# Editing a nanobody against a secreted Saccharothrix protein

The starting design is a nanobody modelled on one face of a secreted protein from Saccharothrix.

Target: MPPVDAECYVCSSASGERLHLWLKALPGGGVWAWLAESALPAVEFTREESDRLLTLWADLRRMLHAGESSDQLRCVVVTEVDSRQRTVLVYGLQEGFITYWRVGEPRDPVLLDLNAMDELIEAWTDVRT

Starting nanobody: QVQLQESGGGLVQAGGSLRLSCAGSGRTSGLVVMAWFRQAPGKEREFVSSIDLDNDETVYRDSVKGRFTIARDNAANAVYLQMNSLKPEDTAVYYCAAVDEERNLLYWGQGTQVTVSS

This is the structural model for those sequences.
Amino acid sequence: MPPVDAECYVCSSASGERLHLWLKALPGGGVWAWLAESALPAVEFTREESDRLLTLWADLRRMLHAGESSDQLRCVVVTEVDSRQRTVLVYGLQEGFITYWRVGEPRDPVLLDLNAMDELIEAWTDVRT
Amino acid sequence: QVQLQESGGGLVQAGGSLRLSCAGSGRTSGLVVMAWFRQAPGKEREFVSSIDLDNDETVYRDSVKGRFTIARDNAANAVYLQMNSLKPEDTAVYYCAAVDEERNLLYWGQGTQVTVSS
């Protein structure tokens, strides 16, 4: 169950699946994030990890808008401070959409079109403001 | 800049065992996680197991817990997947993956076929 002060953002994947991303600002510019459709727990990004994610999203969005594709998968690694356990978020760029999944997730990858990317970037940026 | 070579696939009867291996070569200093994925015909590639290269924490897809074991050899940047009690639904091409934190990249191997007959 998400914390009381988290906000829910609804995003539609390119396949039409409705996803519920819960976000909360953390001290020091970090972000707590939980995808309700995931079997995996929430991820706590430091400011630096959040900045890397936004940079990657902006790059992927730009490439998607330009009609590019790539065989090279991109990732963001989030390391929990206390346990040092790593969360790996993986992004691919196909013609017409971005694929997203989290290593260890038993579900199929999420397909993100240009509109979904814009909504995610806005939501994440708003939480950090 | 990282190349992954899988081996150990093959044909096995249901209930049998196989051990897959994956060796990484090239610029491997940034690797932090190694993993196995699989892809059955007509399906999307799915996560099977992973191991964290710093603390040896492992993660397993629910359907393989207790049957599959991932482990590694630090000296070789190699991982293996011990697959026991194999079922026909385990039939797939198995792919090794490695996560490079320095470059923010994930690398794939070429895949190795596992076929489980009843």

Residues are numbered sequentially along each chain, not by an antibody scheme. All structures and outcomes here are computed predictions, with no laboratory measurement behind them.

The nanobody's CDR3 forms backbone hydrogen bonds with target L73 and C75. In CDR2, D52 and D54 form salt bridges with target R86, while framework residues F37, F47 and W108 cover target L73, W101, V103 and G104. Each round edits the template, the best design so far. Residues belong to the nanobody unless marked as the target's.

## 1. V33Y and N104A

V33 in CDR1 grazes target R86 and V88, and N104 in CDR3 bonds backbone to backbone with target C75. The variant underperforms in silico and is dropped. It has no reliable pose. Alanine can still make backbone bonds, so tyrosine's bulk is a possible cause, though the edits are not separated.

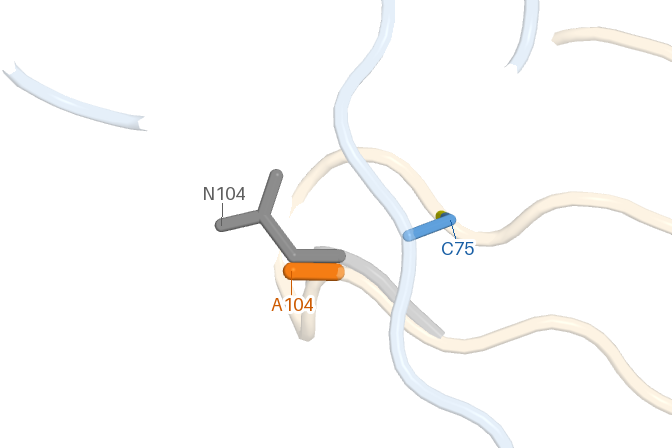
N104A beside target C75, with the old side chain gray, the new one orange and target residues blue. These views use one predicted model apiece and draw its polar contacts as dashes; the text follows the consensus of the predictions, so the two can differ.

## 2. D54L and L105Y

D54 pairs with target R86, and L105 rests against target Q72. These edits are predicted to weaken binding, so the template stays. No trustworthy pose emerges. Leucine cannot form a salt bridge, which may explain part of the loss.

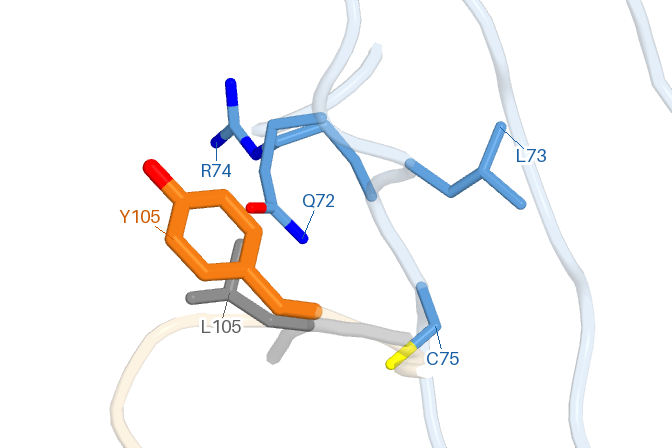
L105Y with target Q72, L73, R74 and C75.

## 3. V33I and R103Q

V33 only brushes target R86 and V88, while R103 has no lasting contact. The variant is superior by the score and becomes the template. I33 now packs against target R86, and Q103 remains uninvolved. The extra carbon plausibly fills a small gap, although removing a positive charge could also help.

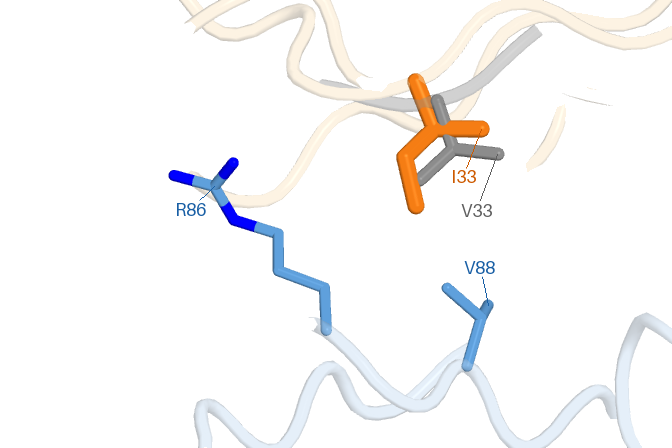
V33I with target R86 and V88.

## 4. N104F and L106N

N104 and L106 make the backbone bonds to target C75 and L73, and L106 also packs on target L73 and V90. The pair underperforms badly in silico and is discarded. With no dependable pose, one can only infer that polar asparagine suits this greasy patch poorly, or that phenylalanine crowds the strand.

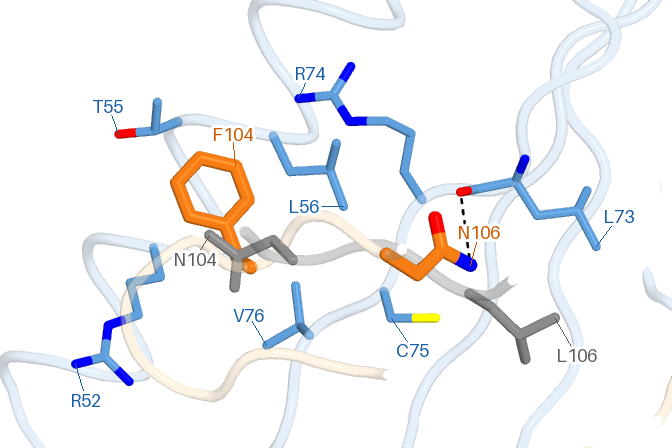
N104F and L106N with target R52, L56 and L73 through V76.

## 5. D52I and D54K

Both aspartates form salt bridges with target R86. Replacing them is predicted to weaken binding sharply, and the template holds. The nanobody cannot be placed with confidence, probably because the arginine loses two partners and faces a like charge.

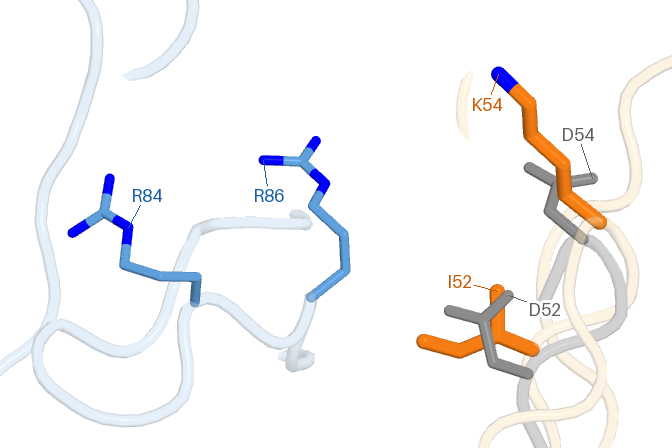
D52I and D54K with target R84 and R86.

## 6. D52L and E57K

D52 pairs with target R86, and E57 hydrogen-bonds to target Q85. By the score, this variant is far inferior and is set aside. Its pose is uncertain. Removing two acids and adding a lysine likely mismatches this arginine-bearing strand.

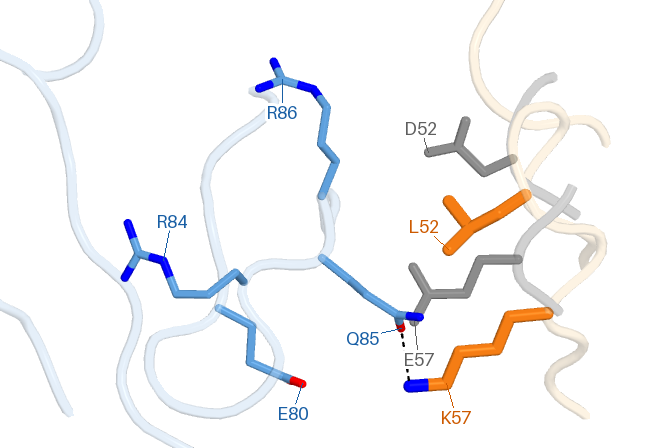
D52L and E57K with target E80, R84, Q85 and R86.

## 7. V32K and I33W

V32 and I33 both lie against target R86. The variant falls far short of the template in silico and is not kept. No convincing pose results. Lysine may repel the arginine, and tryptophan may be too large for the space.

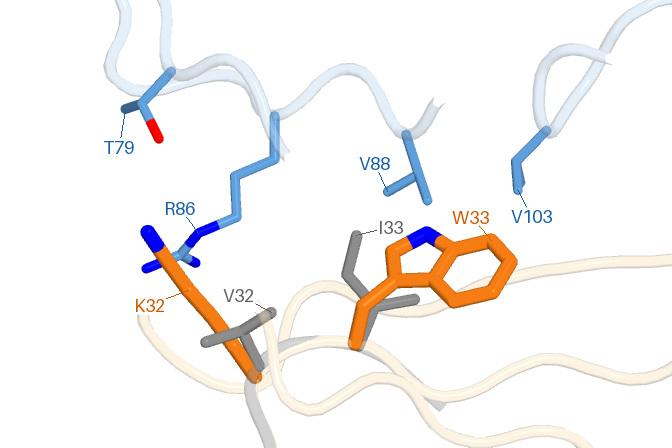
V32K and I33W, laid onto the template's pose, with target T79, R86, V88 and V103.

## 8. V32T and E57Q

V32 packs on target R86, and E57 hydrogen-bonds to target Q85. Predicted binding weakens, leaving the template unchanged. T32 and Q57 only skim their former partners. Elsewhere, I33 reaches target V77, V99 meets target C75, and E101 bridges to target R86. These gains apparently fail to offset the lost packing and hydrogen bond.

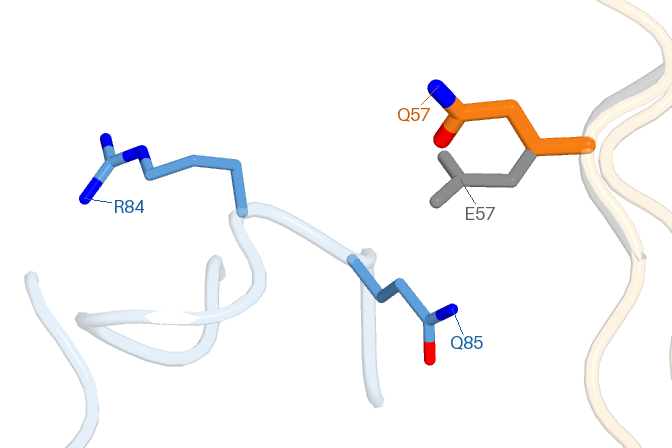
E57Q with target R84 and Q85, the old nanobody laid onto the new pose.

## 9. D54Q and L106N

D54 bridges to target R86, while L106 sits on target L73 and V90. The result is much inferior by the score and is dropped. No pose is credible. Glutamine removes a charge and asparagine removes hydrophobic surface, so both ends of the interface may suffer.

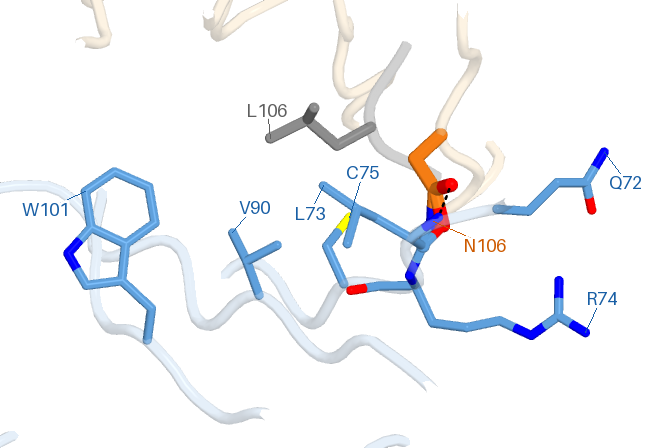
L106N with target Q72 through C75, V90 and W101.

## 10. D54E and L105W

D54 pairs with target R86, and L105 now touches target Q72 and R74. The template outperforms this variant in silico and remains. The pose is unresolved even though glutamate keeps the charge. Its extra length or tryptophan's bulk could be responsible.

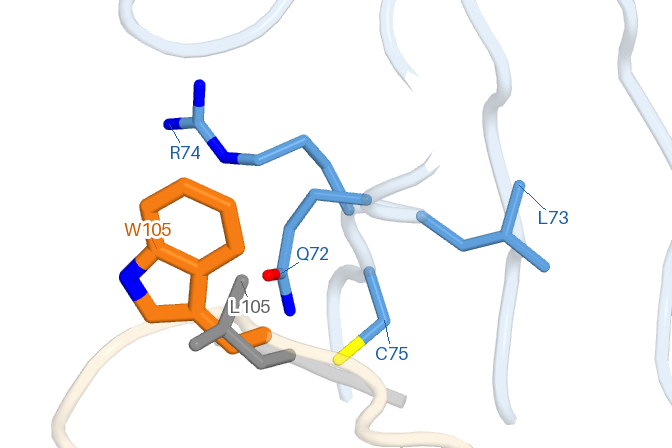
L105W with target Q72, L73, R74 and C75.

## 11. D52Y and E57Y

D52 and E57 make polar contacts with target R86 and Q85, respectively. The tyrosines are predicted to weaken binding greatly and are not retained. No settled pose appears, suggesting that neutral rings are poor substitutes for these acids.

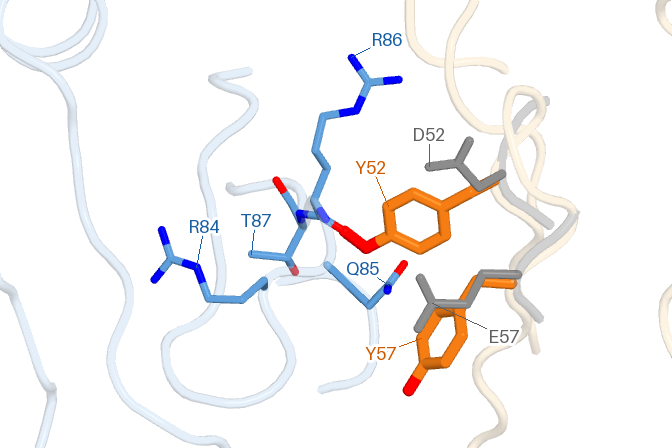
D52Y and E57Y with target R84 through T87.

## 12. I33W and L106Y

I33 packs on target R86, and L106 on target L73 and V90. This combination underperforms by a wide margin in silico, so the template stands. Its placement is unreliable. Crowding is plausible, since every variant with a ring at position 33 has lost its pose.

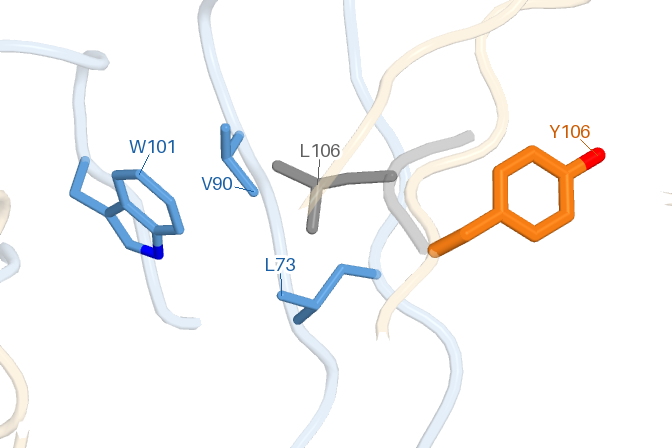
L106Y, laid onto the template's pose, with target L73, V90 and W101.

## 13. I33L and L105Q

I33 leans on target R86, and L105 on target Q72 and R74. The variant is inferior by the score and is discarded. Q105 hydrogen-bonds to target Q72 but loses target R74, while L33 leaves target R86 and just grazes target V88. Branching may matter at position 33, since leucine and isoleucine are the same size.

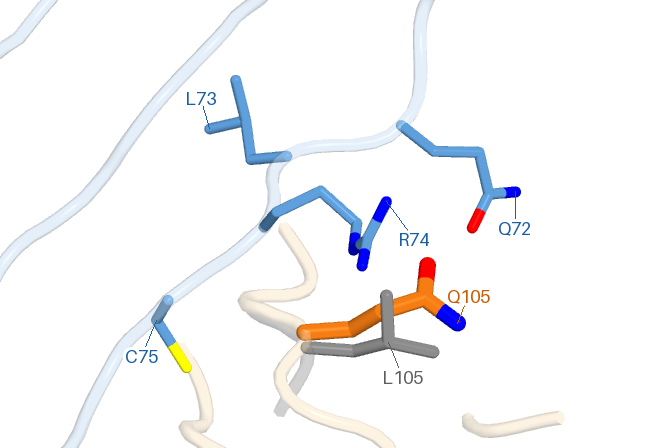
L105Q with target Q72, L73, R74 and C75.

## 14. N104I and L105D

N104 contributes only its backbone bond to target C75, and L105 packs on target Q72 and R74. Together the edits are predicted to strengthen binding substantially, and both enter the template.

I104 keeps the backbone bond and adds packing on target R74 and helix residue L56. D105 forms a salt bridge with target R74. The pose shifts: F37 moves from target W101 to L73, F47 trades target G104 for W101, V59 reaches target V103, and V99 leaves target V88. Hydrophobic burial, charge pairing and the new seating may all contribute.

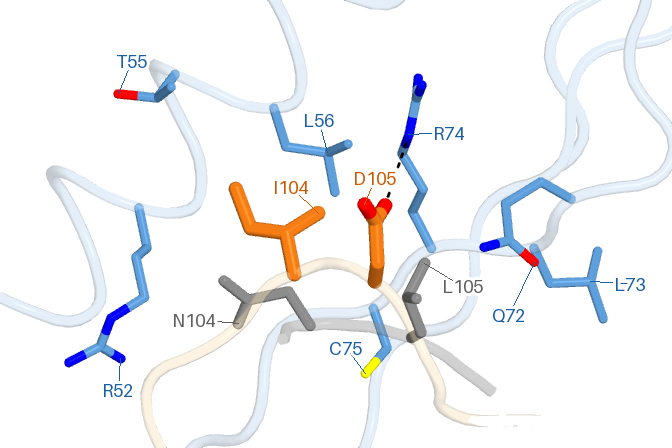
N104I and L105D with target R52, L56 and Q72 through C75.

## 15. D105T and L106G

D105 bridges to target R74, and L106 now packs on target R74 and C75. The variant is markedly inferior by the score and is dropped. T105 hydrogen-bonds to target Q72, and both new residues bond to the backbone of target L73. The pose shifts, pulling I33 off target R86 and F37 off target L73. The new bonds seemingly cannot replace the charge pair and leucine's packing.

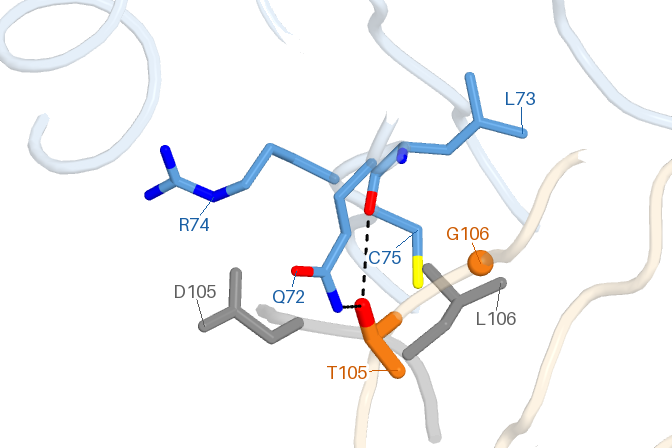
D105T and L106G with target Q72, L73, R74 and C75.

## 16. V99M and L106I

V99 touches target C75, and L106 touches target R74 and C75. The variant outperforms the template in silico and replaces it. M99 extends to target V88, and I106 adds target L73. I33 also gains target V88, and E101 gains target V77. Fuller hydrophobic packing likely helps, even though the D105 salt bridge disappears.

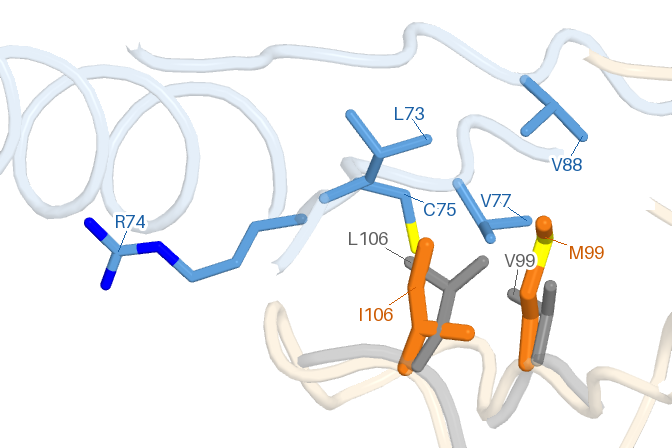
V99M and L106I with target L73, R74, C75, V77 and V88.

## 17. E101Y and I106F

E101 bridges to target R86, hydrogen-bonds to target T79, packs on target V77 and makes a backbone-mediated bond to target R52. I106 covers target L73 through C75. Weaker binding is predicted, and the template stays. F106 adds target V90, but Y101 retains only the bond to target R52, and I33 loses target V88. Losing glutamate's network probably outweighs the added packing.

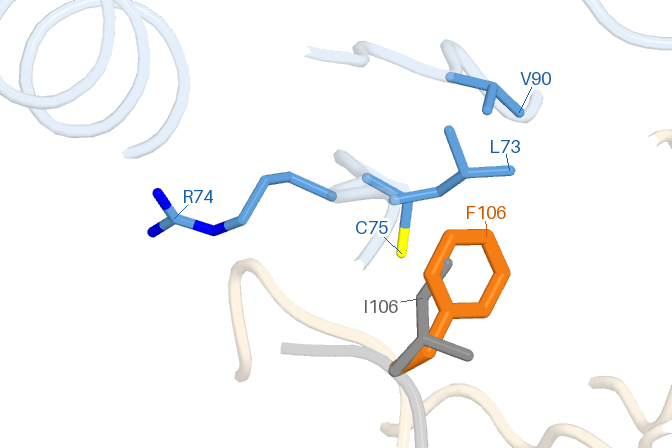
I106F with target L73, R74, C75 and V90.

## What the target wants

The best design comes from round 16 and carries V33I, V99M, R103Q, N104I, L105D and L106I. It far outperforms the start in silico, with a confidently predicted interface.

Final nanobody: QVQLQESGGGLVQAGGSLRLSCAGSGRTSGLVIMAWFRQAPGKEREFVSSIDLDNDETVYRDSVKGRFTIARDNAANAVYLQMNSLKPEDTAVYYCAAMDEEQIDIYWGQGTQVTVSS

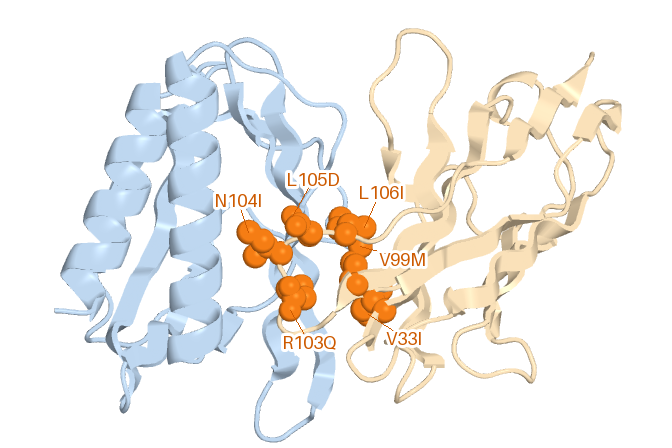
The final complex, with the target pale blue, the nanobody pale orange and side chains changed from the start as orange spheres.

The predictions favor acids around target R86, supplied by D52, D54 and E101, with compact V32 and I33 nearby. Along the target's L73–C75 strand, they favor backbone pairing and aliphatic side chains: I104 reaches target R52 and L56, I106 covers the strand, and M99 spans target C75 and V88. Aspartate is favored at 105, although its salt bridge does not persist. Framework residues F37, F47 and W108, together with V59, cover target L73, W101 and V103.

The predictions disfavor replacing the acids near target R86, putting lysine beside them, and using asparagine or glycine at 106. Variants with aromatic rings at 33 or 104–106 also fare worse. Because all edits came in pairs, these preferences are inferred from patterns, and no single edit's effect is isolated.